A phenylalanine on one of the target's helices offered its ring to the binder, with an arginine and a lysine about a turn away. The target was an autophagy-related protein from a flowering plant of the Pentapetalae, and the binder was a 72-residue miniprotein. All structures and binding effects here are model predictions, and experiments might show otherwise.

Target sequence: MAKSSFKLEHPLEKRQGEVARIRSKYPDRIPVIIEKSEKSMVPDIDKNKYLVAADSSVGQFVFVIRKRIKLSAEEAIFVFVNNTLPPTAALMSAIYEENKDEDGFLYMTYSGENTFGSLIQP

Starting binder: GSEEELEREERRLIRIYRNLQGQLEFLKRMLAKTSPDDKEERRDIKEFIESLKKAMARVMARYLEVKRRRAQ

Co-folded model of the target and the binder:
Amino acid sequence: MAKSSFKLEHPLEKRQGEVARIRSKYPDRIPVIIEKSEKSMVPDIDKNKYLVAADSSVGQFVFVIRKRIKLSAEEAIFVFVNNTLPPTAALMSAIYEENKDEDGFLYMTYSGENTFGSLIQP
Amino acid sequence: GSEEELEREERRLIRIYRNLQGQLEFLKRMLAKTSPDDKEERRDIKEFIESLKKAMARVMARYLEVKRRRAQ
């Protein structure tokens, strides 16, 4: 997994403290960090920290991200967890429990269609 | 060998296509639930649906090319 810019900028203790505060205030929300894949040619996102409803689906989150990055009408995006495409119908709570980081955040990346070449190369 | 690379690429393209199908189905359900009065939201969803259909066509074209190369 490519290193996270958010992790580089924020010490573990600070990230853990933030998640603890979030989970105390908003127990039904999943704290997510979304970052662009290093190889992707799509626009950068202007906000990378999200609180998503635990009962929302991966598909709902992908829709939110598409709107945020102002992607052209011609391009699709893909959202990954641990270098894997999660099922669109999966609940974000299930993804969270299986993949949350030691700091308590769920880390995801997004990429566009141009990464097909890099994803399929040996 | 190169046959193994083509087989991996074919499997990867199938996974990508199925993910796009899932996104498309989600957007269709979202559109059905969106109020007719939310014209901007409905337009955004319809645009995303069309982009997904186009992406699926592009992935299918690559898939068919990989299959053709494997048949040689």

That ring was the target's Phe63. Binder helix 1 ran past it to the target's Phe78, on a strand, and Phe116, on another helix. Binder helix 2 also covered Phe63 and met charged target residues including Arg66, Lys67, Glu74 and Glu113. Each trial made one or more swaps in the best binder so far, called the parent.

## Trial 1: L20Q

The swap L20Q, in helix 1, was expected to reduce affinity. Leu20 had packed against the target's Phe78, and glutamine still did, but a polar amide is probably a poorer partner for that ring. Binder Gln23 also traded its hydrogen bond to the backbone of target Ile77 for one to the backbone of Gly59. The starting design remained the parent.

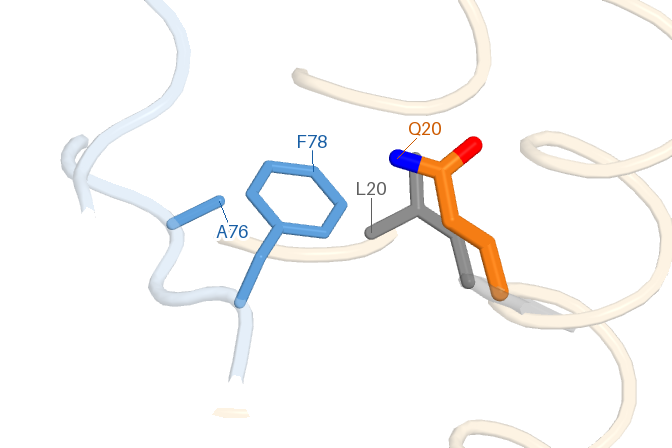
L20Q near target Ala76 and Phe78, with the old side chain in gray, the new one in orange and target residues in blue. In every panel, a dashed line is a polar contact in that particular model; only those that persist from model to model count as bonds in the text.

## Trial 2: S51R

With S51R, in helix 2, predicted affinity fell. Ser51 had hydrogen-bonded to the target's Arg66 and rested against its Ala73 and Glu74, whereas arginine only grazed all three. A long, positive side chain may have been hard to accommodate so close to Arg66. The swap was dropped.

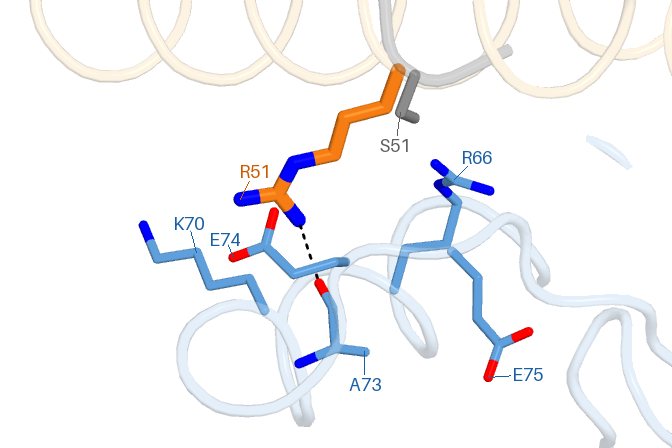
S51R with target Arg66, Lys70, Ala73, Glu74 and Glu75.

## Trial 3: G22R, F26E and L52F

Together, G22R, F26E and L52F were expected to reduce affinity sharply. In the parent, Phe26 lay against the target's Gly59 and Gln60, while Gly22 and Leu52 just brushed target Thr88 and Ala76, respectively. The variant could not be placed reliably on the target, so its contacts were unknown. Crowding at binder positions 22 and 52, or the new charge at 26, could have been responsible. The parent was retained.

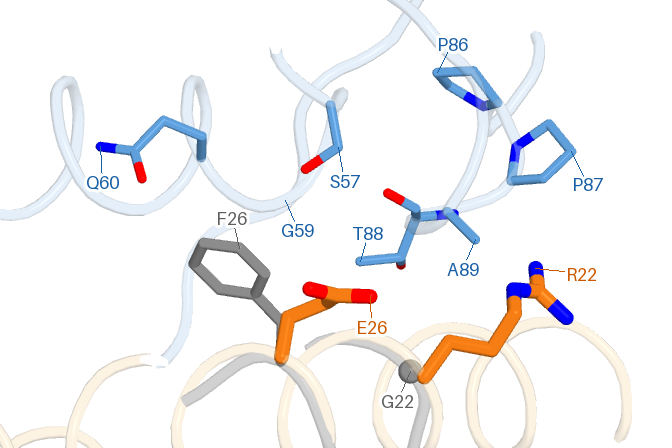
G22R and F26E laid onto the parent's pose, near target Gly59, Gln60 and Thr88.

## Trial 4: K54Y

K54Y, in helix 2, left expected affinity essentially unchanged. Lys54 had formed a salt bridge with the target's Glu74, and tyrosine packed against the same residue instead. Either the packing made up for the lost charge pair or the pair had contributed little. Lysine stayed.

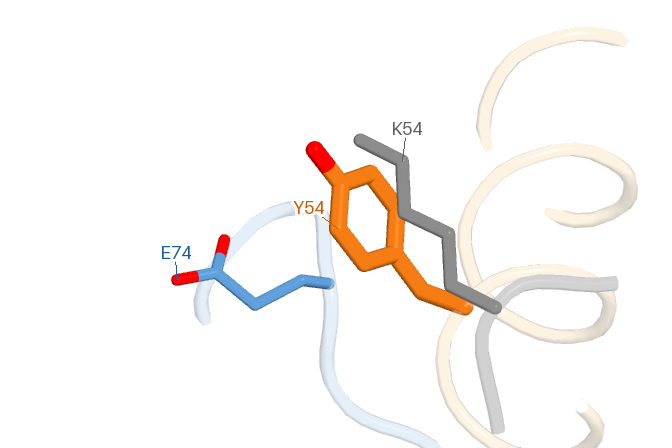
K54Y beside target Glu74.

## Trial 5: E5I, Q23F and R62I

The combination of E5I, Q23F and R62I lowered predicted affinity. Binder position 5 had no lasting contact either way. Phe23 settled against the target's Gly59, Val62 and Thr88, but a ring could not supply glutamine's hydrogen bond to the Ile77 backbone. At binder position 62, packing moved from target Phe116 to Ile120, and binder Arg58 lost its bond to the backbone of target Glu74. The missing hydrogen bonds may have outweighed the added nonpolar surface, though no swap was isolated. None was kept.

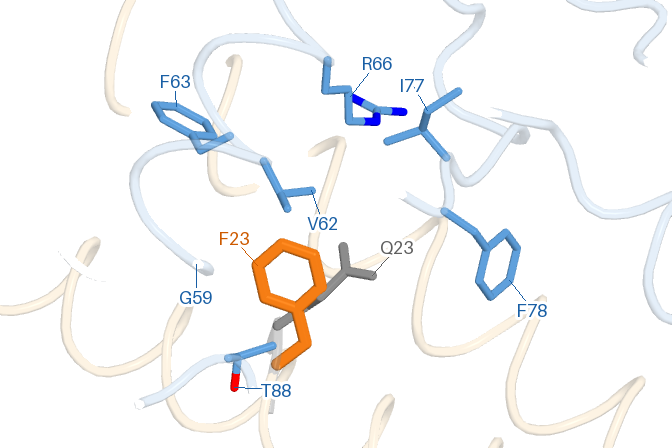
Q23F among target Gly59, Val62, Phe63, Ile77 and Thr88.

## Trial 6: S51A

S51A was expected to enhance affinity. Alanine gave up serine's hydrogen bond to the target's Arg66 and its packing on Ala73, keeping the contact with Glu74, so the contacts alone did not explain the gain. Alanine favors a helix more than serine does and has no hydroxyl to strip of water. Read alongside S51R, the result suggested that this spot suited a small side chain. This variant became the parent.

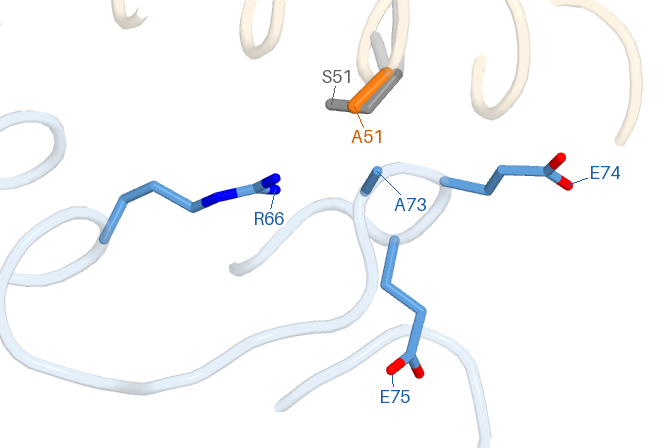
S51A with target Arg66, Ala73, Glu74 and Glu75.

## Trial 7: E40Q

No real change in predicted affinity followed E40Q. Neither glutamate nor glutamine at this helix 2 position held a contact with the target, which probably explains why removing the charge mattered so little. The swap was not adopted.

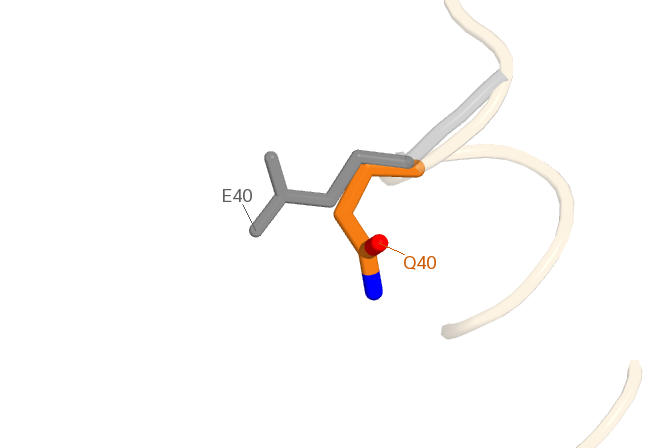
E40Q, with no target residue close enough to be drawn.

## Trial 8: E5R, A55E and R62S

E5R, A55E and R62S were jointly expected to reduce affinity. Binder position 5 again stayed clear of the target, and Ser62 gave up arginine's faint contacts. Ala55 had only skimmed the target's Ala76 and Glu113, but glutamate pressed against Ala76 and Phe78 and hydrogen-bonded to Asn114. Despite new bonds elsewhere, binder Gln23 and Arg58 lost their holds on the target backbone, and binder Ile16 left Phe78. The larger residue at 55 may have disturbed the fit, but its share was uncertain. The parent stood.

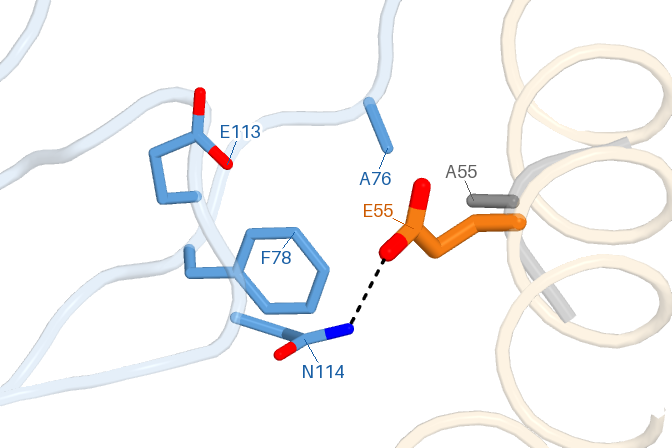
A55E with target Ala76, Phe78, Glu113 and Asn114.

## Trial 9: I16A

After I16A, in helix 1, expected affinity was about the same. Alanine still reached the target's Phe78 and Phe116, as isoleucine had, so the extra bulk appeared dispensable. The parent kept Ile16.

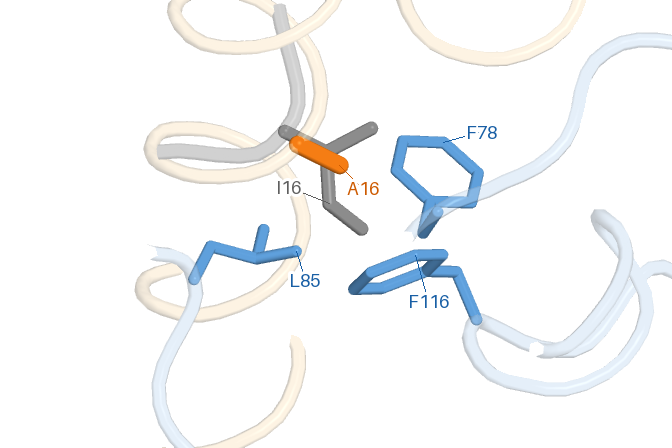
I16A with target Phe78, Leu85 and Phe116.

## Trial 10: F26T, F48Y and E50R

Made together, F26T, F48Y and E50R raised predicted affinity. Thr26 preserved phenylalanine's packing on the target's Gly59 and Gln60, and binder position 50 had no stable contact before or after. Tyr48 kept the ring against target Phe63 and Arg66, added packing on Ala76, and hydrogen-bonded to the Ile77 backbone. Nearby, binder Asp44 and Glu47 came to rest on target Lys67 and Ala73, respectively.

Tyrosine can keep an aromatic contact while its hydroxyl satisfies a backbone group. That was a plausible source of the gain, but F48Y was not tested alone. All three swaps passed into the new parent.

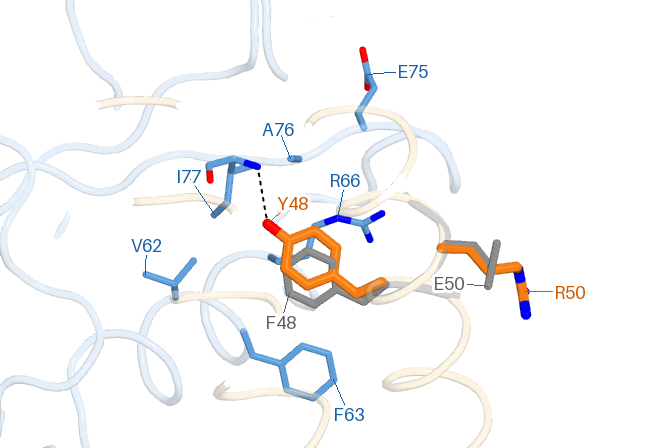
F48Y and E50R, with target Phe63, Arg66, Ala76 and Ile77.

## Trial 11: A55R

On its own, A55R was expected to reduce affinity greatly. Where alanine had made only glancing contacts, arginine formed a salt bridge with the target's Glu113 and a hydrogen bond to the Glu74 backbone. However, the binder shifted, and its Tyr48 lost both the packing on target Ala76 and the bond to Ile77. As with glutamate here, a long side chain seemed to win local contacts at the expense of the wider fit. Ala55 was retained.

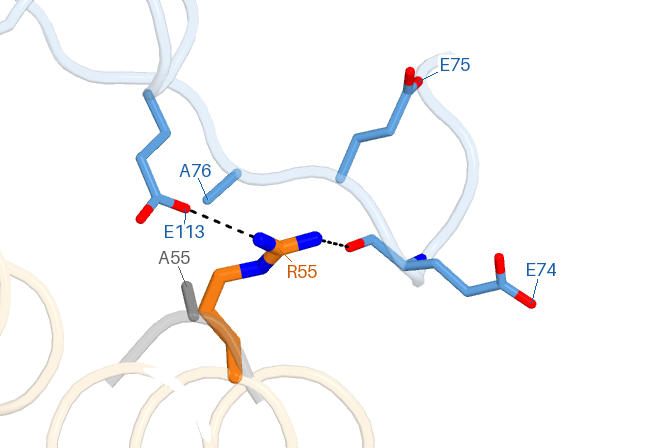
A55R with target Glu74, Glu75, Ala76 and Glu113.

## Trial 12: E41H

E41H, in helix 2, made little difference to predicted affinity. Glu41 had formed a salt bridge with the target's Lys67, which histidine hardly reached. Binder Asp44 took up a salt bridge with that lysine, perhaps compensating. The parent was unchanged.

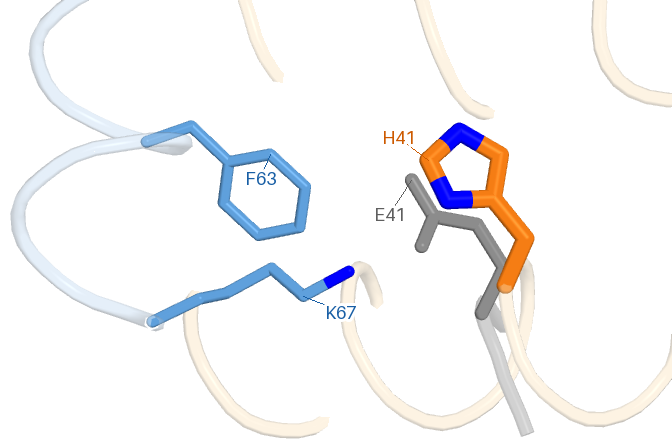
E41H near target Phe63 and Lys67.

## Trial 13: I45L

Expected affinity held steady with I45L, also in helix 2. Leucine packed on the target's Phe63 as isoleucine had, suggesting that either branched shape could cover the ring. Ile45 stayed.

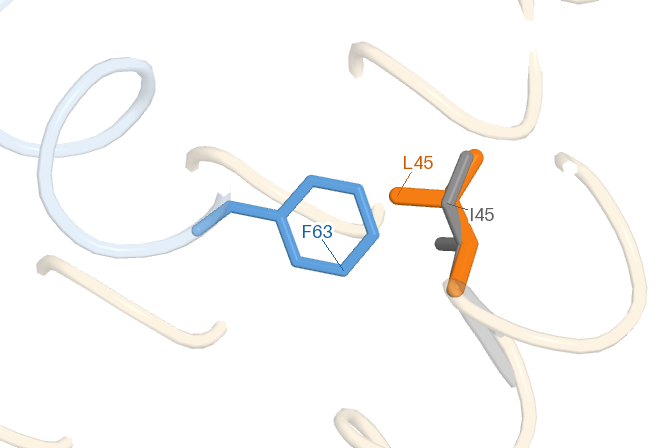
I45L against target Phe63.

## Trial 14: I16V, V59L and R62N

The set I16V, V59L and R62N was expected to leave affinity much as it was. Binder Val16 maintained the packing on target Phe78 and Phe116. In helix 2, Leu59 lost valine's contact with Phe116, and Asn62 gave up arginine's packing on target Leu119, which binder Arg12 picked up. This end of the interface seemed able to absorb some rearrangement. The swaps were not carried forward.

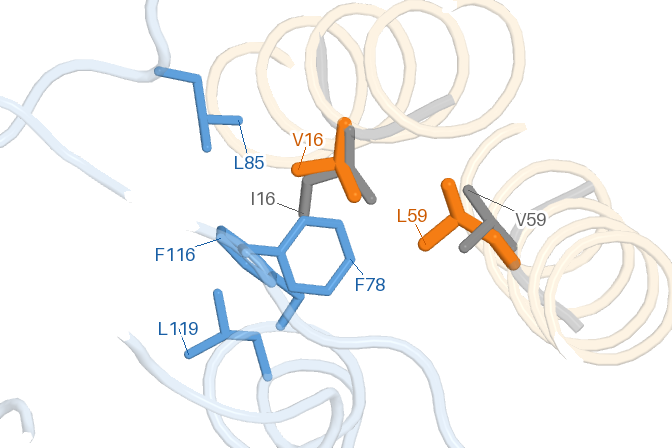
I16V and V59L with target Phe78, Leu85, Phe116 and Leu119.

## Trial 15: I45A, L52R and A55E

A large drop in predicted affinity came with I45A, L52R and A55E. Binder Ala45 no longer reached the target's Phe63. Arg52, replacing a leucine that had scarcely met the target, bonded to the backbone of Ala73 and Glu75 but sat near the positive Arg66. Glu55, replacing the lightly touching alanine, lay near the target's negative Glu113. The salt bridge from binder Glu41 to target Lys67 also broke. Lost packing and charge repulsion could both have contributed, and the variant was discarded.

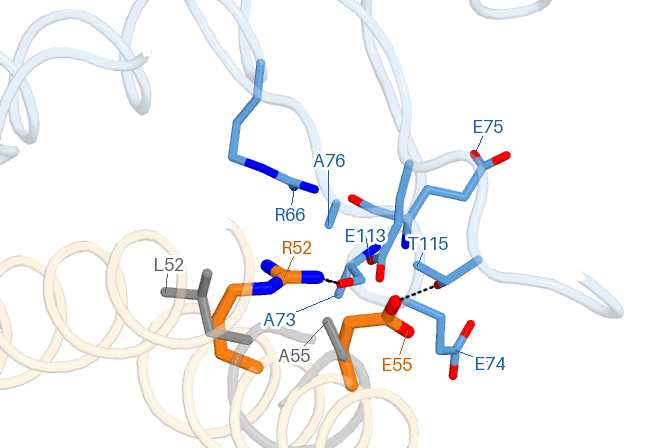
L52R and A55E with target Arg66, Ala73, Glu75, Ala76 and Glu113.

## Trial 16: A51H, K54N and R58F

A51H, K54N and R58F, all in helix 2, were expected to reduce affinity substantially. Unlike alanine, which had rested on the target's Glu74, His51 hydrogen-bonded to Arg66 and the Ala73 backbone. Asn54 lost lysine's salt bridge to Glu74, and Phe58 lost arginine's bond to the Glu74 backbone and its salt bridge to Glu113. Since K54Y had been tolerated, removing Arg58 or enlarging position 51 looked the likelier causes, though neither was isolated here. The parent remained.

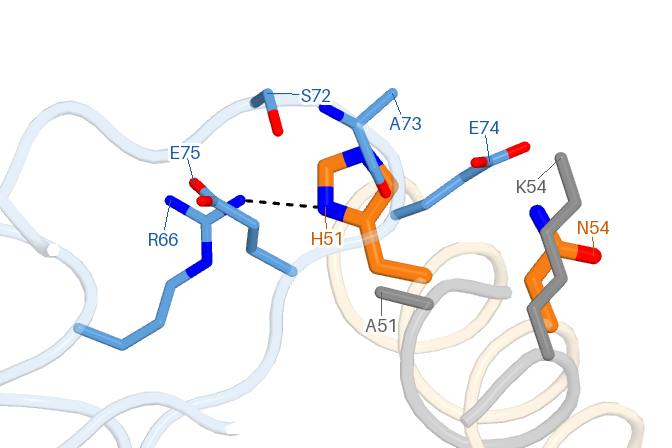
A51H and K54N with target Arg66, Ser72, Ala73 and Glu74.

## Trial 17: L13G

With L13G, in helix 1, predicted affinity stayed level. Leucine had held no consistent contact with the target, and glycine only skirted its Phe116. Glycine tends to destabilize helices, but no such cost was apparent. Leu13 was kept.

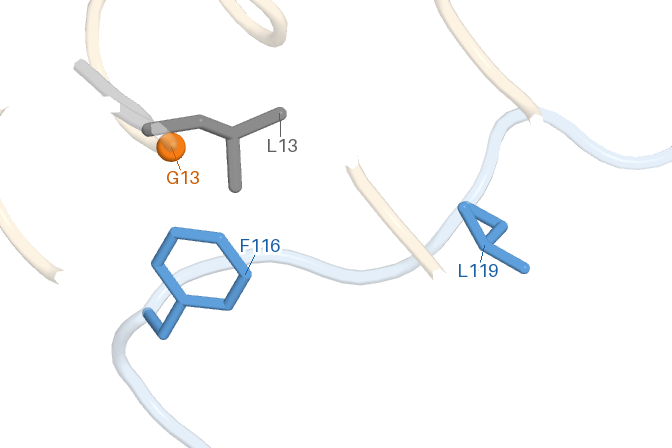
L13G near target Phe116 and Leu119.

## Trial 18: L20W, E47G and Y48F

Combining L20W, E47G and Y48F was expected to reduce affinity markedly. Trp20 extended leucine's contact with the target's Phe78 to Ala76 and Phe116, while Gly47 lost most of glutamate's contact with Ala73. Phe48 stayed on target Phe63 and Arg66 but lacked the hydroxyl that had bonded to the Ile77 backbone. Binder Gln23 let go of that backbone too, as helix 1 formed new bonds to target Gly59, Pro86 and Thr88. The bulky tryptophan may have displaced helix 1, though the swaps could not be judged separately. None was adopted.

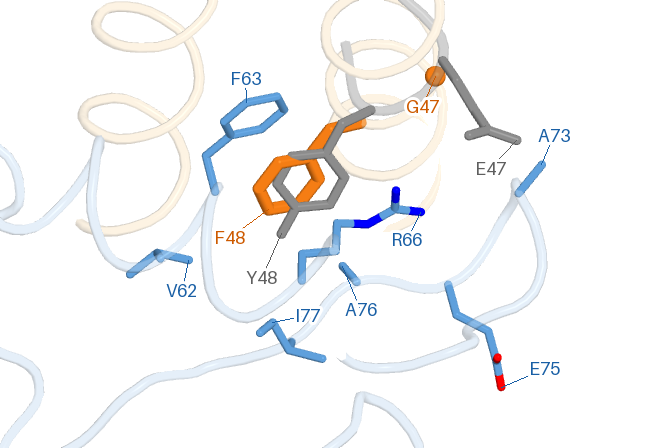
Y48F and E47G with target Phe63, Arg66, Ala73, Ala76 and Ile77.

## The resulting design

The best design was the variant from trial 10. It carried S51A, F26T, F48Y and E50R, had a confidently modelled interface, and was expected to have higher affinity than the starting binder.

Final binder: GSEEELEREERRLIRIYRNLQGQLETLKRMLAKTSPDDKEERRDIKEYIRALKKAMARVMARYLEVKRRRAQ

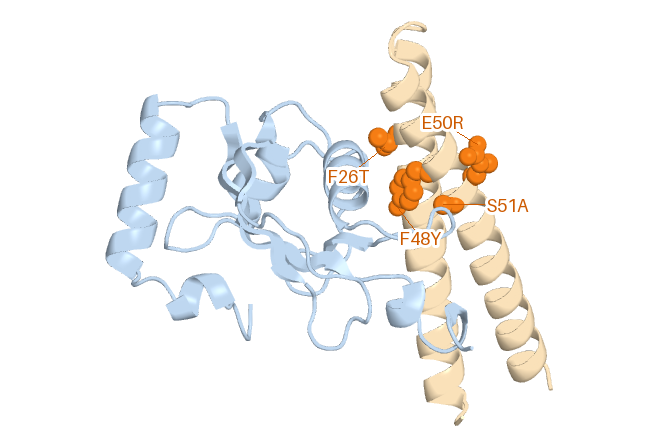
The final complex, with the target in pale blue, the binder in pale orange and the side chains that differ from the start as orange spheres.

The predictions favored nonpolar cover for the target's aromatic rings. Binder Leu27, Met30, Ile45 and Tyr48 gathered around Phe63, and leucine served equally well at 45. Against target Phe78, leucine at binder position 20 fared better than glutamine, while position 16 accepted smaller nonpolar residues.

They also favored hydrogen bonds to the target's loop backbone, from binder Gln23 and Tyr48 to Ile77 and from binder Arg58 to Glu74, with Arg58 also pairing with target Glu113. Every variant that lost one of these bonds had lower predicted affinity, although other changes always accompanied the loss. The salt bridges from binder Glu41 and Lys54 were individually replaceable.

Finally, the predictions favored alanine at binder positions 51 and 55, where helix 2 passed the target's loop. They argued against long side chains there, against like charges beside target Arg66 or Glu113, and against new contacts won at the cost of the bonds to the target's backbone.